# Minibinder variants against PstB 2

The target, phosphate import ATP-binding protein PstB 2: MSSEQLQADQVPTKAGIAYKVRNMAFFYGTKKALDNISVDLPAKSVTAIIGPSGCGKSTFIKALNRIAEAETKVRIDGQIELFGQNIYDPKVNITRLRRRVGMVFQRPNPFPMTIYDNITYGPRVFGFKGNYDEIVETSLRRAALWNEVKDKVKTSALGLSGGQQQRLCIARSLAVNPDVLLMDEPCSALDPIATLRIEELIETLRDQFTIIIVTHNMQQAGRVSQNTLFFNTDESRIGQLVENGPTKEIFFSPKDKRTEDYISGRFG

The starting design, a 72-residue minibinder: MKELVEQLNIKAKTPEEAIEKLKEKAKEGYELYKKEMASGKLSKKEKEEFEKEFWKFMAEVENNIEFAIINL

Modelled complex:
């Protein structure tokens, strides 16, 4: 009984909302990619982002940890706050932001090192003084990989299957205890069994971490998420947030015709 | 490690090629790291400094690989 009270008292004043996005527009150079997005993303839950290819879903999540700035000149109008902090404030240290906001890409990117060294990379970069063996075991258990690799953590990560490599990438992100995990189509290159394993681990992590997943797989979005954002383009092909809300409402009672058409398979 | 960091300015025709070349550089750095740490030629302080340099190198490798991935 007393443990159910803890969420309100133990989470700071920004409890319940991880990201606050207000009047956000996103430009690659002079080309507007996203227009006038305002939304709150809940903490310690799974938010799914769905919509047609090319509608700006990946651009939106790249803005949340500022990785898009690596590829070209980027301009963002409006404001994006992570737990009350403007992440585009000039004083923000990008390296520390990317520790707080991990990203799992569609293509697994294990380093050509041992499983152990892949996971301890982040802790070593950030000077963690803890027990690295415990960090490795905890991270691998959280990624549902420990029992498969516990006897070979000192062997190369490149020997793992694609599904195992993706779970290793998740474990590596978790090793620095981030606030947020961003996942950009994390299962699109995986077989159905490996996909199920990723979905199961997302469900076990969502009470501890804030997870934002971009997916074109609507069954996946329905299975793992509590909150859903639907993106689409306008006539000018600029990405917009069409509607958002509890996942069941988006899938069963959408308010916008475009959302209804996308869910039913009628892209219009 | 400085020489390997300078070599991270990869010339590649595709993001896929850039990723493979960056992984090759990561493996070179990792093998050098393991060799030097096992050599017996470094004091405790020198080992600590070399380890910091290696993991900073890997941070640059990761940033460059992630940059190439978002261009796939």
């Amino acid at each position: 009984m007393s443990s159910e009270q803890l969420q309100a008292d133990q989470v700071p004043t920004k409890a319940g909302i991880a990201y606050k996005v207000r009047n956000m527009a996103f430009f690659y150079g002079t080309k507007k990619a996203l227009d006038n997005i305002s939304v709150d993303l809940p903490a310690k839950s799974v938010t799914a982002i769905i919509g047609p290819s090319g509608c700006g879903k990946s651009t939106f999540i790249k803005a949340l940890n500022r990785i898009a700035e690596a590829e070209t000149k980027v301009r963002i109008d409006g404001q994006i706050e992570l737990f009350g902090q403007n992440i585009y404030d000039p004083k923000v240290n990008i390296t520390r932001l990317r520790r707080r906001v991990g990203m799992v890409f569609q293509r697994p990117n294990p380093f050509p090192m041992t499983i152990y060294d892949n996971i301890t990379y982040g802790p070593r970069v950030f000077g963690f003084k803890g027990n690295y063996d415990e960090i490795v075991e905890t991270s691998l258990r959280r990624a549902a990989l420990w029992n498969e690799v516990k006897d070979k953590v000192k062997t190369s990560a490149l020997g793992l299957s694609g599904g195992q490599q993706q779970r290793l990438c998740i474990a590596r992100s978790l090793a620095v205890n981030p606030d947020v995990l961003l996942m950009d189509e994390p299962c699109s290159a995986l077989d159905p069994i490996a996909t199920l394993r990723i979905e199961e681990l997302i469900e076990t992590l969502r009470d501890q971490f804030t997870i934002i997943i971009v997916t074109h797989n609507m069954q996946q979005a329905g299975r793992v998420s509590q909150n859903t954002l639907f993106f689409n383009t306008d006539e000018s092909r600029i990405g917009q947030l069409v509607e958002n809300g509890p996942t069941k409402e988006i899938f069963f009672s959408p308010k916008d015709k475009r959302t209804e058409d996308y869910i039913s398979g009628r892209f219009g | 490690m400085k020489e390997l960091v300078e070599q991270l300015n990869i010339k590649a025709k595709t993001p896929e090629e850039a990723i493979e070349k960056l992984k090759e550089k990561a493996k070179e750095g990792y093998e050098l790291y393991k060799k030097e740490m096992a050599s017996g030629k470094l004091s405790k302080k020198e080992k600590e400094e070399f380890e910091k340099e290696f993991w900073k190198f890997m941070a640059e490798v990761e940033n460059n690989i992630e940059f190439a991935i978002i261009n796939l």

The site centred on a target loop carrying the nonpolar residues F105, F111, P112 and M113. Target helices flanked it, presenting D117, Y121 and R124 on one side and K62, I67, A70 and E71 on the other. The binder met this surface with its second and third helices.

None of these binders was made or assayed, so all structures and outcomes are predictions. Each variant was built on and compared with the current lead, initially the starting design.

## Helix 2 and the target's central loop

On this prediction, Y30→V/E66→L would have made binding much weaker. Y30, on helix 2, had rested against target M113 and hydrogen-bonded to target D117, while E66, on helix 3, had touched target I67 and F105. The variant could not be placed reliably on the target. Valine lacks tyrosine's reach and hydroxyl, a plausible cause, though the two substitutions were not separated.

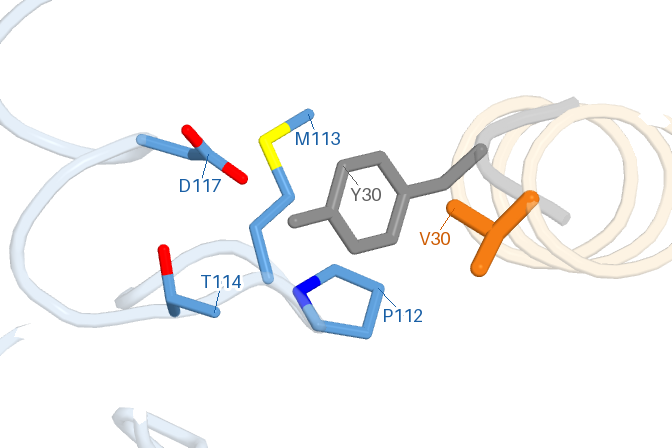
Binder Y30→V near target P112, M113, T114 and D117, with the old side chain gray, the new one orange and target residues blue. In every panel, a dashed line is a polar contact in that particular model; the text follows the consensus of the predictions, so the two can differ.

In this model, K27→M/F54→M appeared to leave the binder worse at binding the target. K27 on helix 2 had leaned on target P112, and F54 on helix 3 on target M113. Methionine could in principle serve either nonpolar contact, and with no dependable structure for the variant, the decline went unexplained.

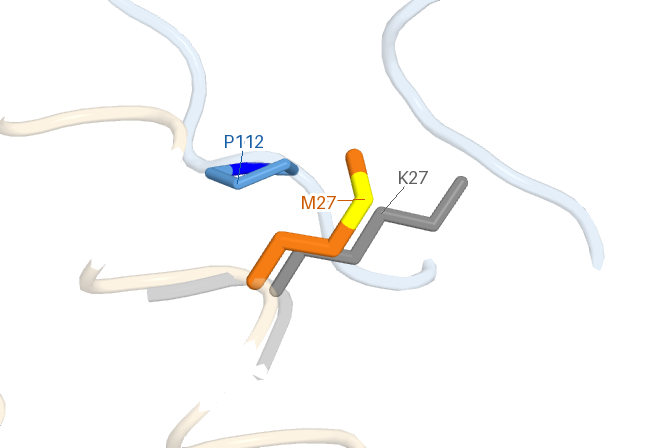
Binder K27→M beside target P112.

Per the model, A26→M probably enhanced recognition of the target greatly, and it became the current lead. Alanine at this helix 2 position had reached only target P112, whereas methionine also reached target F111, suggesting better coverage of the hydrophobic loop. Elsewhere, binder K23 gained a hydrogen bond to target N109, while binder E62 lost its bond to target Y121.

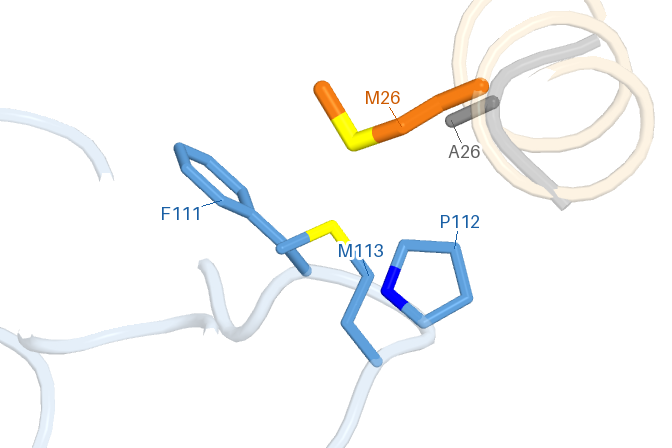
Binder A26→M with target F111, P112 and M113.

For I69→S, the model expected binding to fall sharply. Near the end of helix 3, isoleucine had lain against target F105 and N109, and serine kept only the F105 contact. In this background, the lost nonpolar bulk apparently went uncompensated.

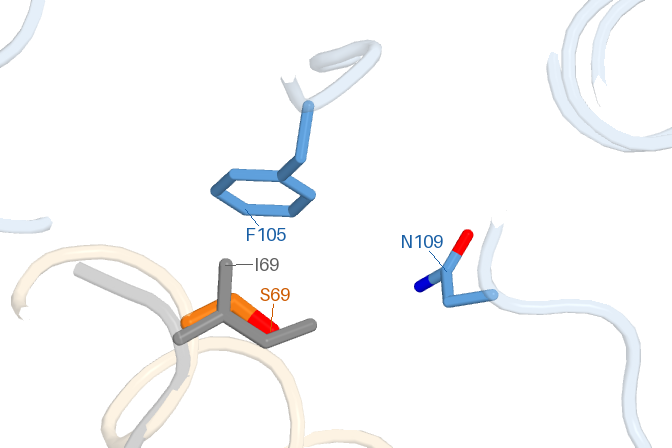
Binder I69→S next to target F105 and N109.

The predicted effect of E16→S/Y30→F on binding was strongly unfavorable. On helix 2, E16 had only grazed target R107, but Y30 had hydrogen-bonded to target D117 and the backbone of target T114. No credible complex emerged. Phenylalanine keeps the ring but cannot make those bonds, so the missing hydroxyl was the likelier cause, although a contribution from E16→S could not be excluded.

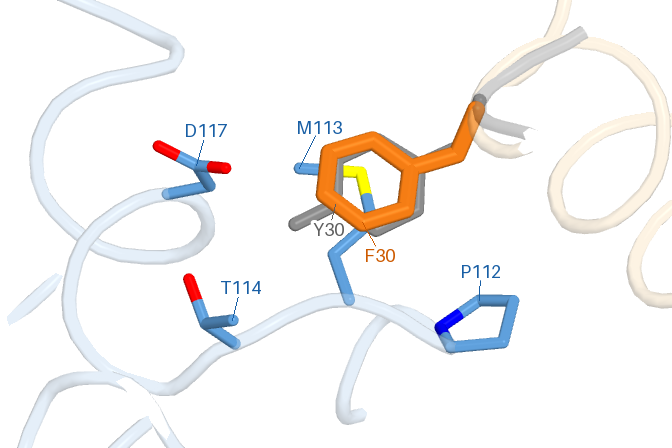
Binder Y30→F, overlaid on the earlier design's pose, with target P112, M113, T114 and D117.

## Helix 3 and the flanks of the loop

On this prediction, M26→A/N63→L/E66→W/I69→S would have made binding stronger, and all four substitutions passed into the current lead. On helix 3, E66 had touched only target F105, whereas tryptophan spread across target I67, R98, M103 and F105. L63 met target R98, where asparagine had lacked a steady partner. S69 stayed on target F105 and hydrogen-bonded to target N109, while A26 kept target P112 but gave up F111.

Alanine at 26 and serine at 69 had each fared much worse in single comparisons, so the other substitutions presumably outweighed them. The broad indole ring on a largely nonpolar patch was an attractive explanation, but it was not tested alone.

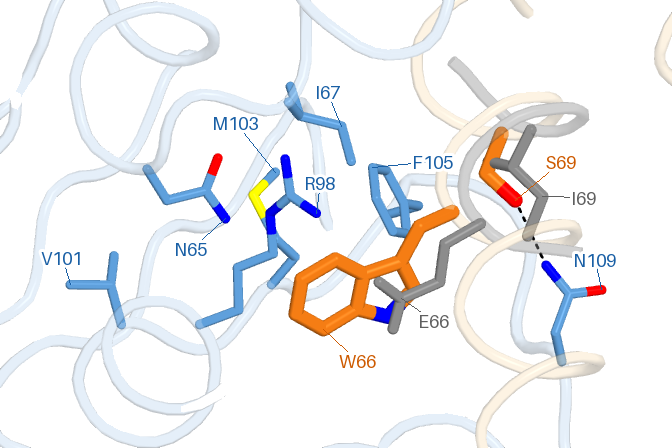
Binder E66→W and I69→S among target I67, R98, M103, F105 and N109.

In this model, K27→E appeared to leave the binder no better or worse at binding, and it was not kept. Glutamate lay against target P112 as lysine had. The contact probably relied on the methylene groups both side chains share, with charge mattering little.

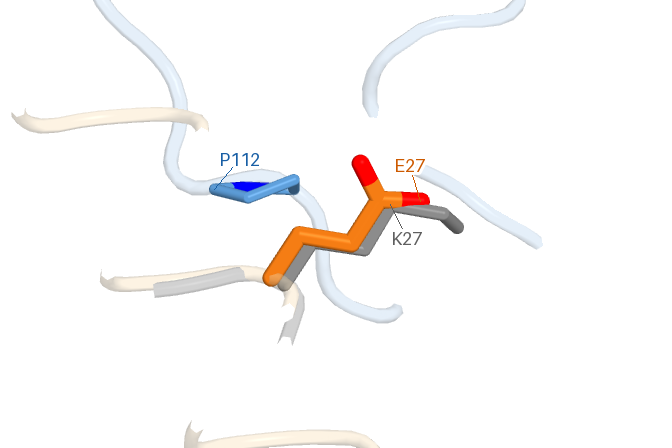
Binder K27→E beside target P112.

Per the model, W55→D probably impaired recognition of the target severely. From helix 3, W55 had spanned target M113, D117, Y121, R124 and V125, and without it the binder found no convincing placement. Aspartate likely failed to cover that surface and may also have been repelled by target D117.

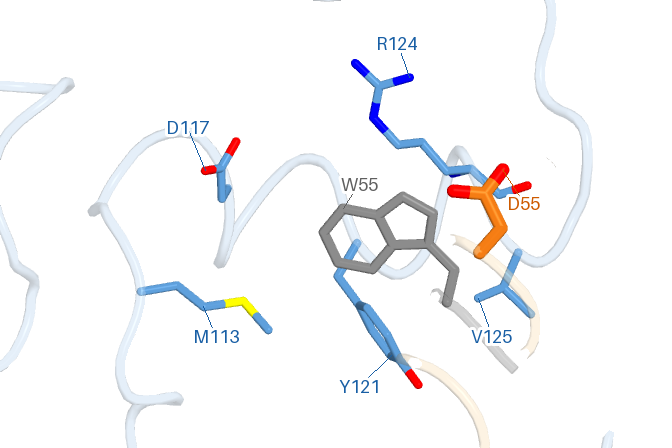
Binder W55→D with target M113, D117, Y121, R124 and V125.

For K23→Y/E51→H/M58→Y/L63→R, the model expected binding to fall steeply. K23 on helix 2 had hydrogen-bonded to target N109. Along helix 3, E51 had formed a salt bridge with target R124, M58 had nestled among target F111, M113 and Y121, and L63 had touched target R98. The variant's binding mode was uncertain. A lost salt bridge, crowding at 58 or an arginine facing another arginine could each have contributed.

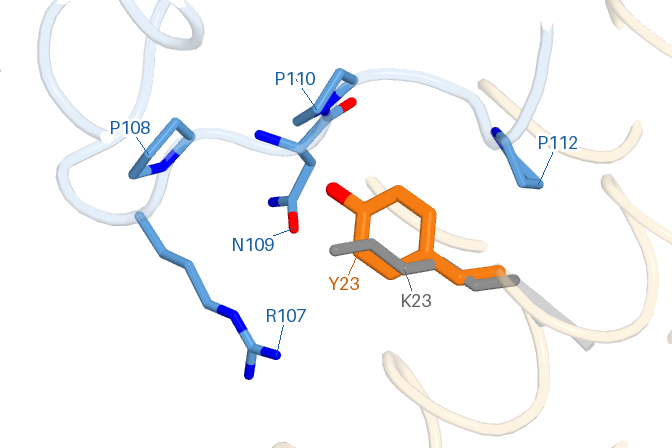
Binder K23→Y, superimposed on the earlier design's pose, near target R107, N109 and P112.

The computed effect of I19→L/L63→G on binding was roughly null, and the current lead stayed. Position 19 on helix 2 remained peripheral, brushing target R107 instead of N109, and glycine at 63 left only a glancing contact with target R98. Binder K23 and S69 lost their hydrogen bonds to target N109, while binder I65 and I70 picked up target F111 and I67, respectively. The lost contacts were evidently either minor or offset by the gains.

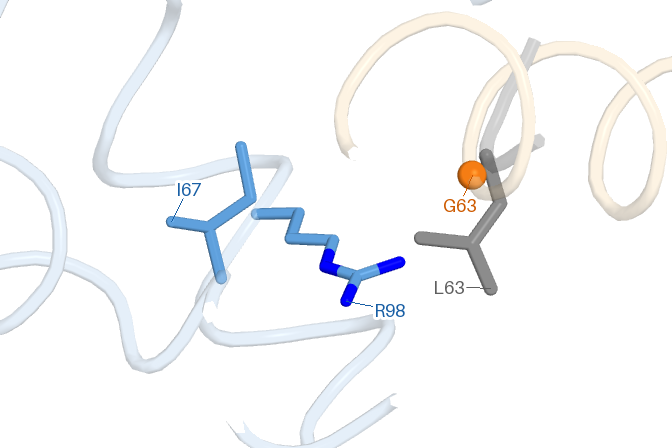
Binder L63→G near target I67 and R98.

On this prediction, I70→R would have made binding far weaker. At the end of helix 3, isoleucine had sat against target K62 and F105. Arginine kept target K62 and formed a salt bridge with target E71, but left F105, and binder K23 and A59 lost contacts too. The new ion pair seemed a poor trade for nonpolar packing, perhaps partly because it put a positive charge beside a lysine.

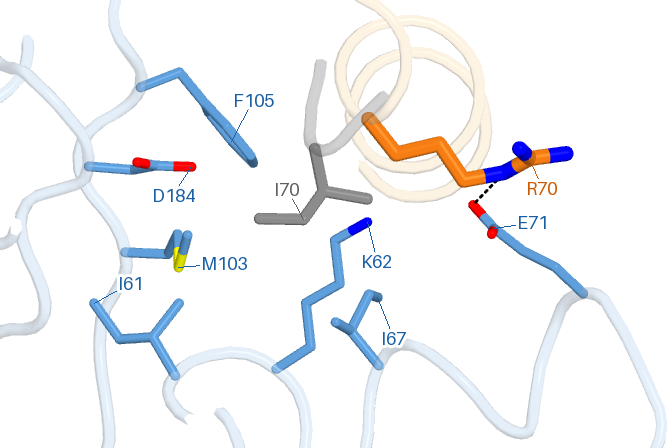
Binder I70→R among target K62, I67, E71, M103 and F105.

In this model, Y30→N appeared to leave the binder much worse at binding the target. Tyrosine had combined packing on target M113 with hydrogen bonds to target T114 and D117, and the variant yielded no trustworthy complex. Asparagine can hydrogen-bond, but was probably too short to reach those partners or replace the ring.

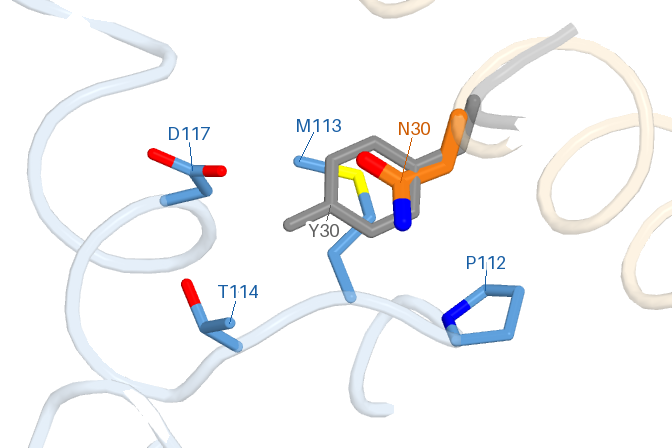
Binder Y30→N, placed on the earlier design's pose, with target P112, M113, T114 and D117.

Per the model, F67→K/I70→F probably enhanced recognition of the target, and this variant became the current lead. F70 retained isoleucine's contacts with target K62 and F105 and added target I61, I67 and M103. One helical turn earlier, K67 lay against target I67 and A70 as phenylalanine had, but also reached target E71 and hydrogen-bonded to the backbone of target A70. Fuller hydrophobic packing at 70, a lysine near an acidic residue, or both could have produced the gain.

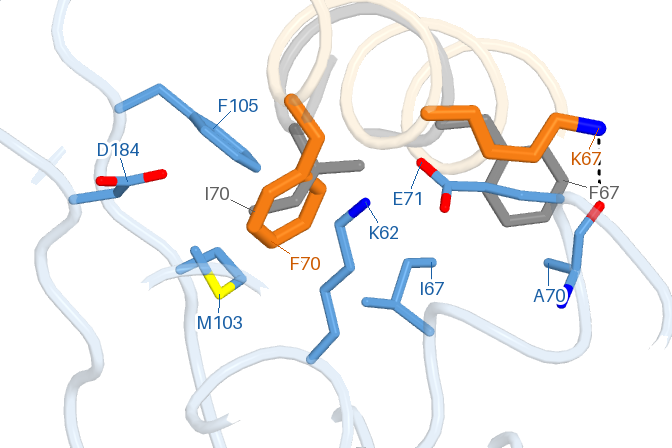
Binder I70→F and F67→K with target K62, I67, A70, E71, M103 and F105.

## The nonpolar patches and the loop's edge

For E16→M/W55→F/M58→I/F70→D, the model expected binding to fall a long way. E16 had been marginal, but W55 and M58 had covered the patch around target M113 and Y121, and F70 the one around target M103 and F105. No reliable arrangement was found. Reshaping the first contact while putting a charge into the second probably weakened both, though the shares were unknown.

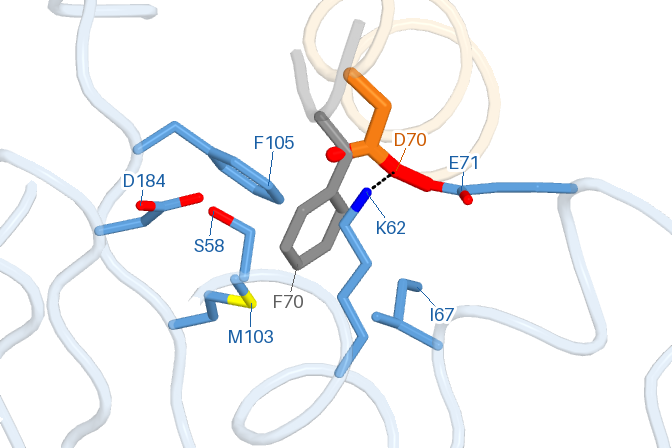
Binder F70→D among target K62, I67, E71, M103, F105 and D184.

The modelled effect of W55→K/S69→A on binding was highly unfavorable. The binder shifted to a different pose: K55 merely skimmed target L158, and position 69 exchanged its contact with target F105 for a backbone hydrogen bond to target R98. Given the result for W55→D, losing the tryptophan from the target's Y121 patch was the likelier cause.

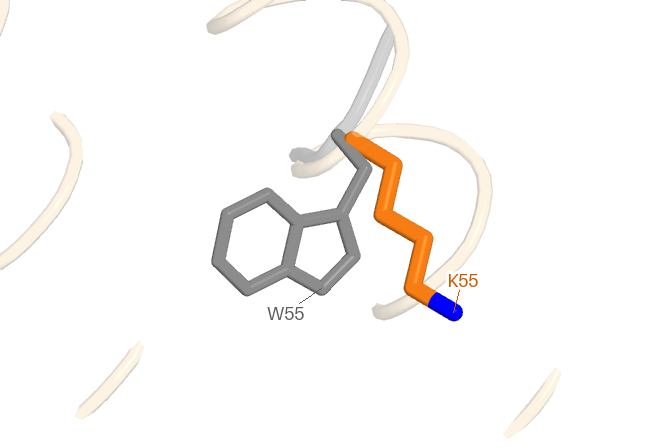
Binder W55→K, with the old binder laid onto the new pose and no target residue near enough to draw.

On this prediction, K23→I would have made binding little different, and it was not carried forward. Lysine had hydrogen-bonded to target N109 but sat near the like charge of target R107. Isoleucine rested on target P112 instead, and binder I19 and L63 gained contacts. These changes may have roughly cancelled.

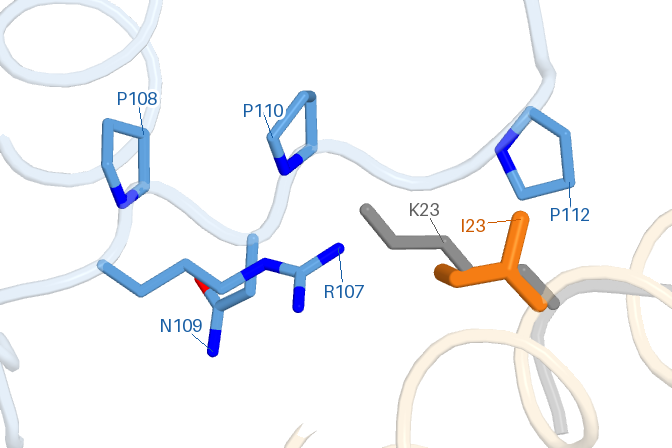
Binder K23→I beside target R107, P108, N109, P110 and P112.

In this model, W55→S/W66→F appeared to leave the binder far worse at binding the target. W55 had covered target M113, Y121, R124 and V125, and W66 target I67, R98, M103 and F105. The variant had no well-defined position on the target. Losing W55 might have been enough, so whether phenylalanine could serve at 66 remained open.

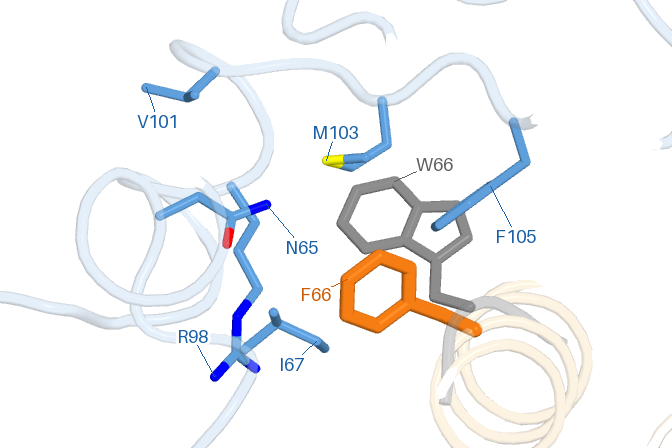
Binder W66→F, overlaid on the earlier design's pose, with target I67, R98, M103 and F105.

## The whole interface

The best design, predicted to bind far better than the start, differed from it by N63→L/E66→W/F67→K/I69→S/I70→F: MKELVEQLNIKAKTPEEAIEKLKEKAKEGYELYKKEMASGKLSKKEKEEFEKEFWKFMAEVELNIWKASFNL

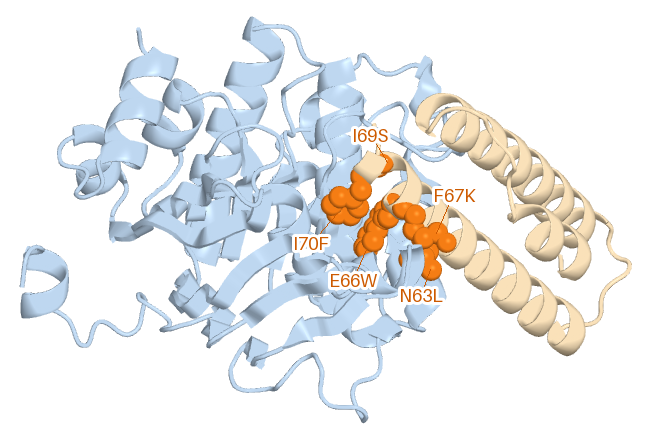
The final complex, with the target pale blue, the binder pale orange and side chains that differ from the start as orange spheres.

The predictions favored large aromatic side chains on both sides of the target's loop. Around target M113, D117 and Y121, they favored tryptophan at binder position 55 and tyrosine at 30, apparently for both its ring and its hydroxyl, with binder M58 and the E51 salt bridge alongside. Around target I67, M103 and F105, they favored designs with binder W66 and F70, plus K67 near target E71, although each arrived with other substitutions. In earlier backgrounds, methionine at 26 and isoleucine at 69 were much preferred to smaller residues, and neither was retried in the best design.

Binder positions 19, 23, 27 and 63 each tolerated at least one replacement. The predictions argued against smaller side chains at 30 or 55, and against a charge at 70, even one that formed a salt bridge.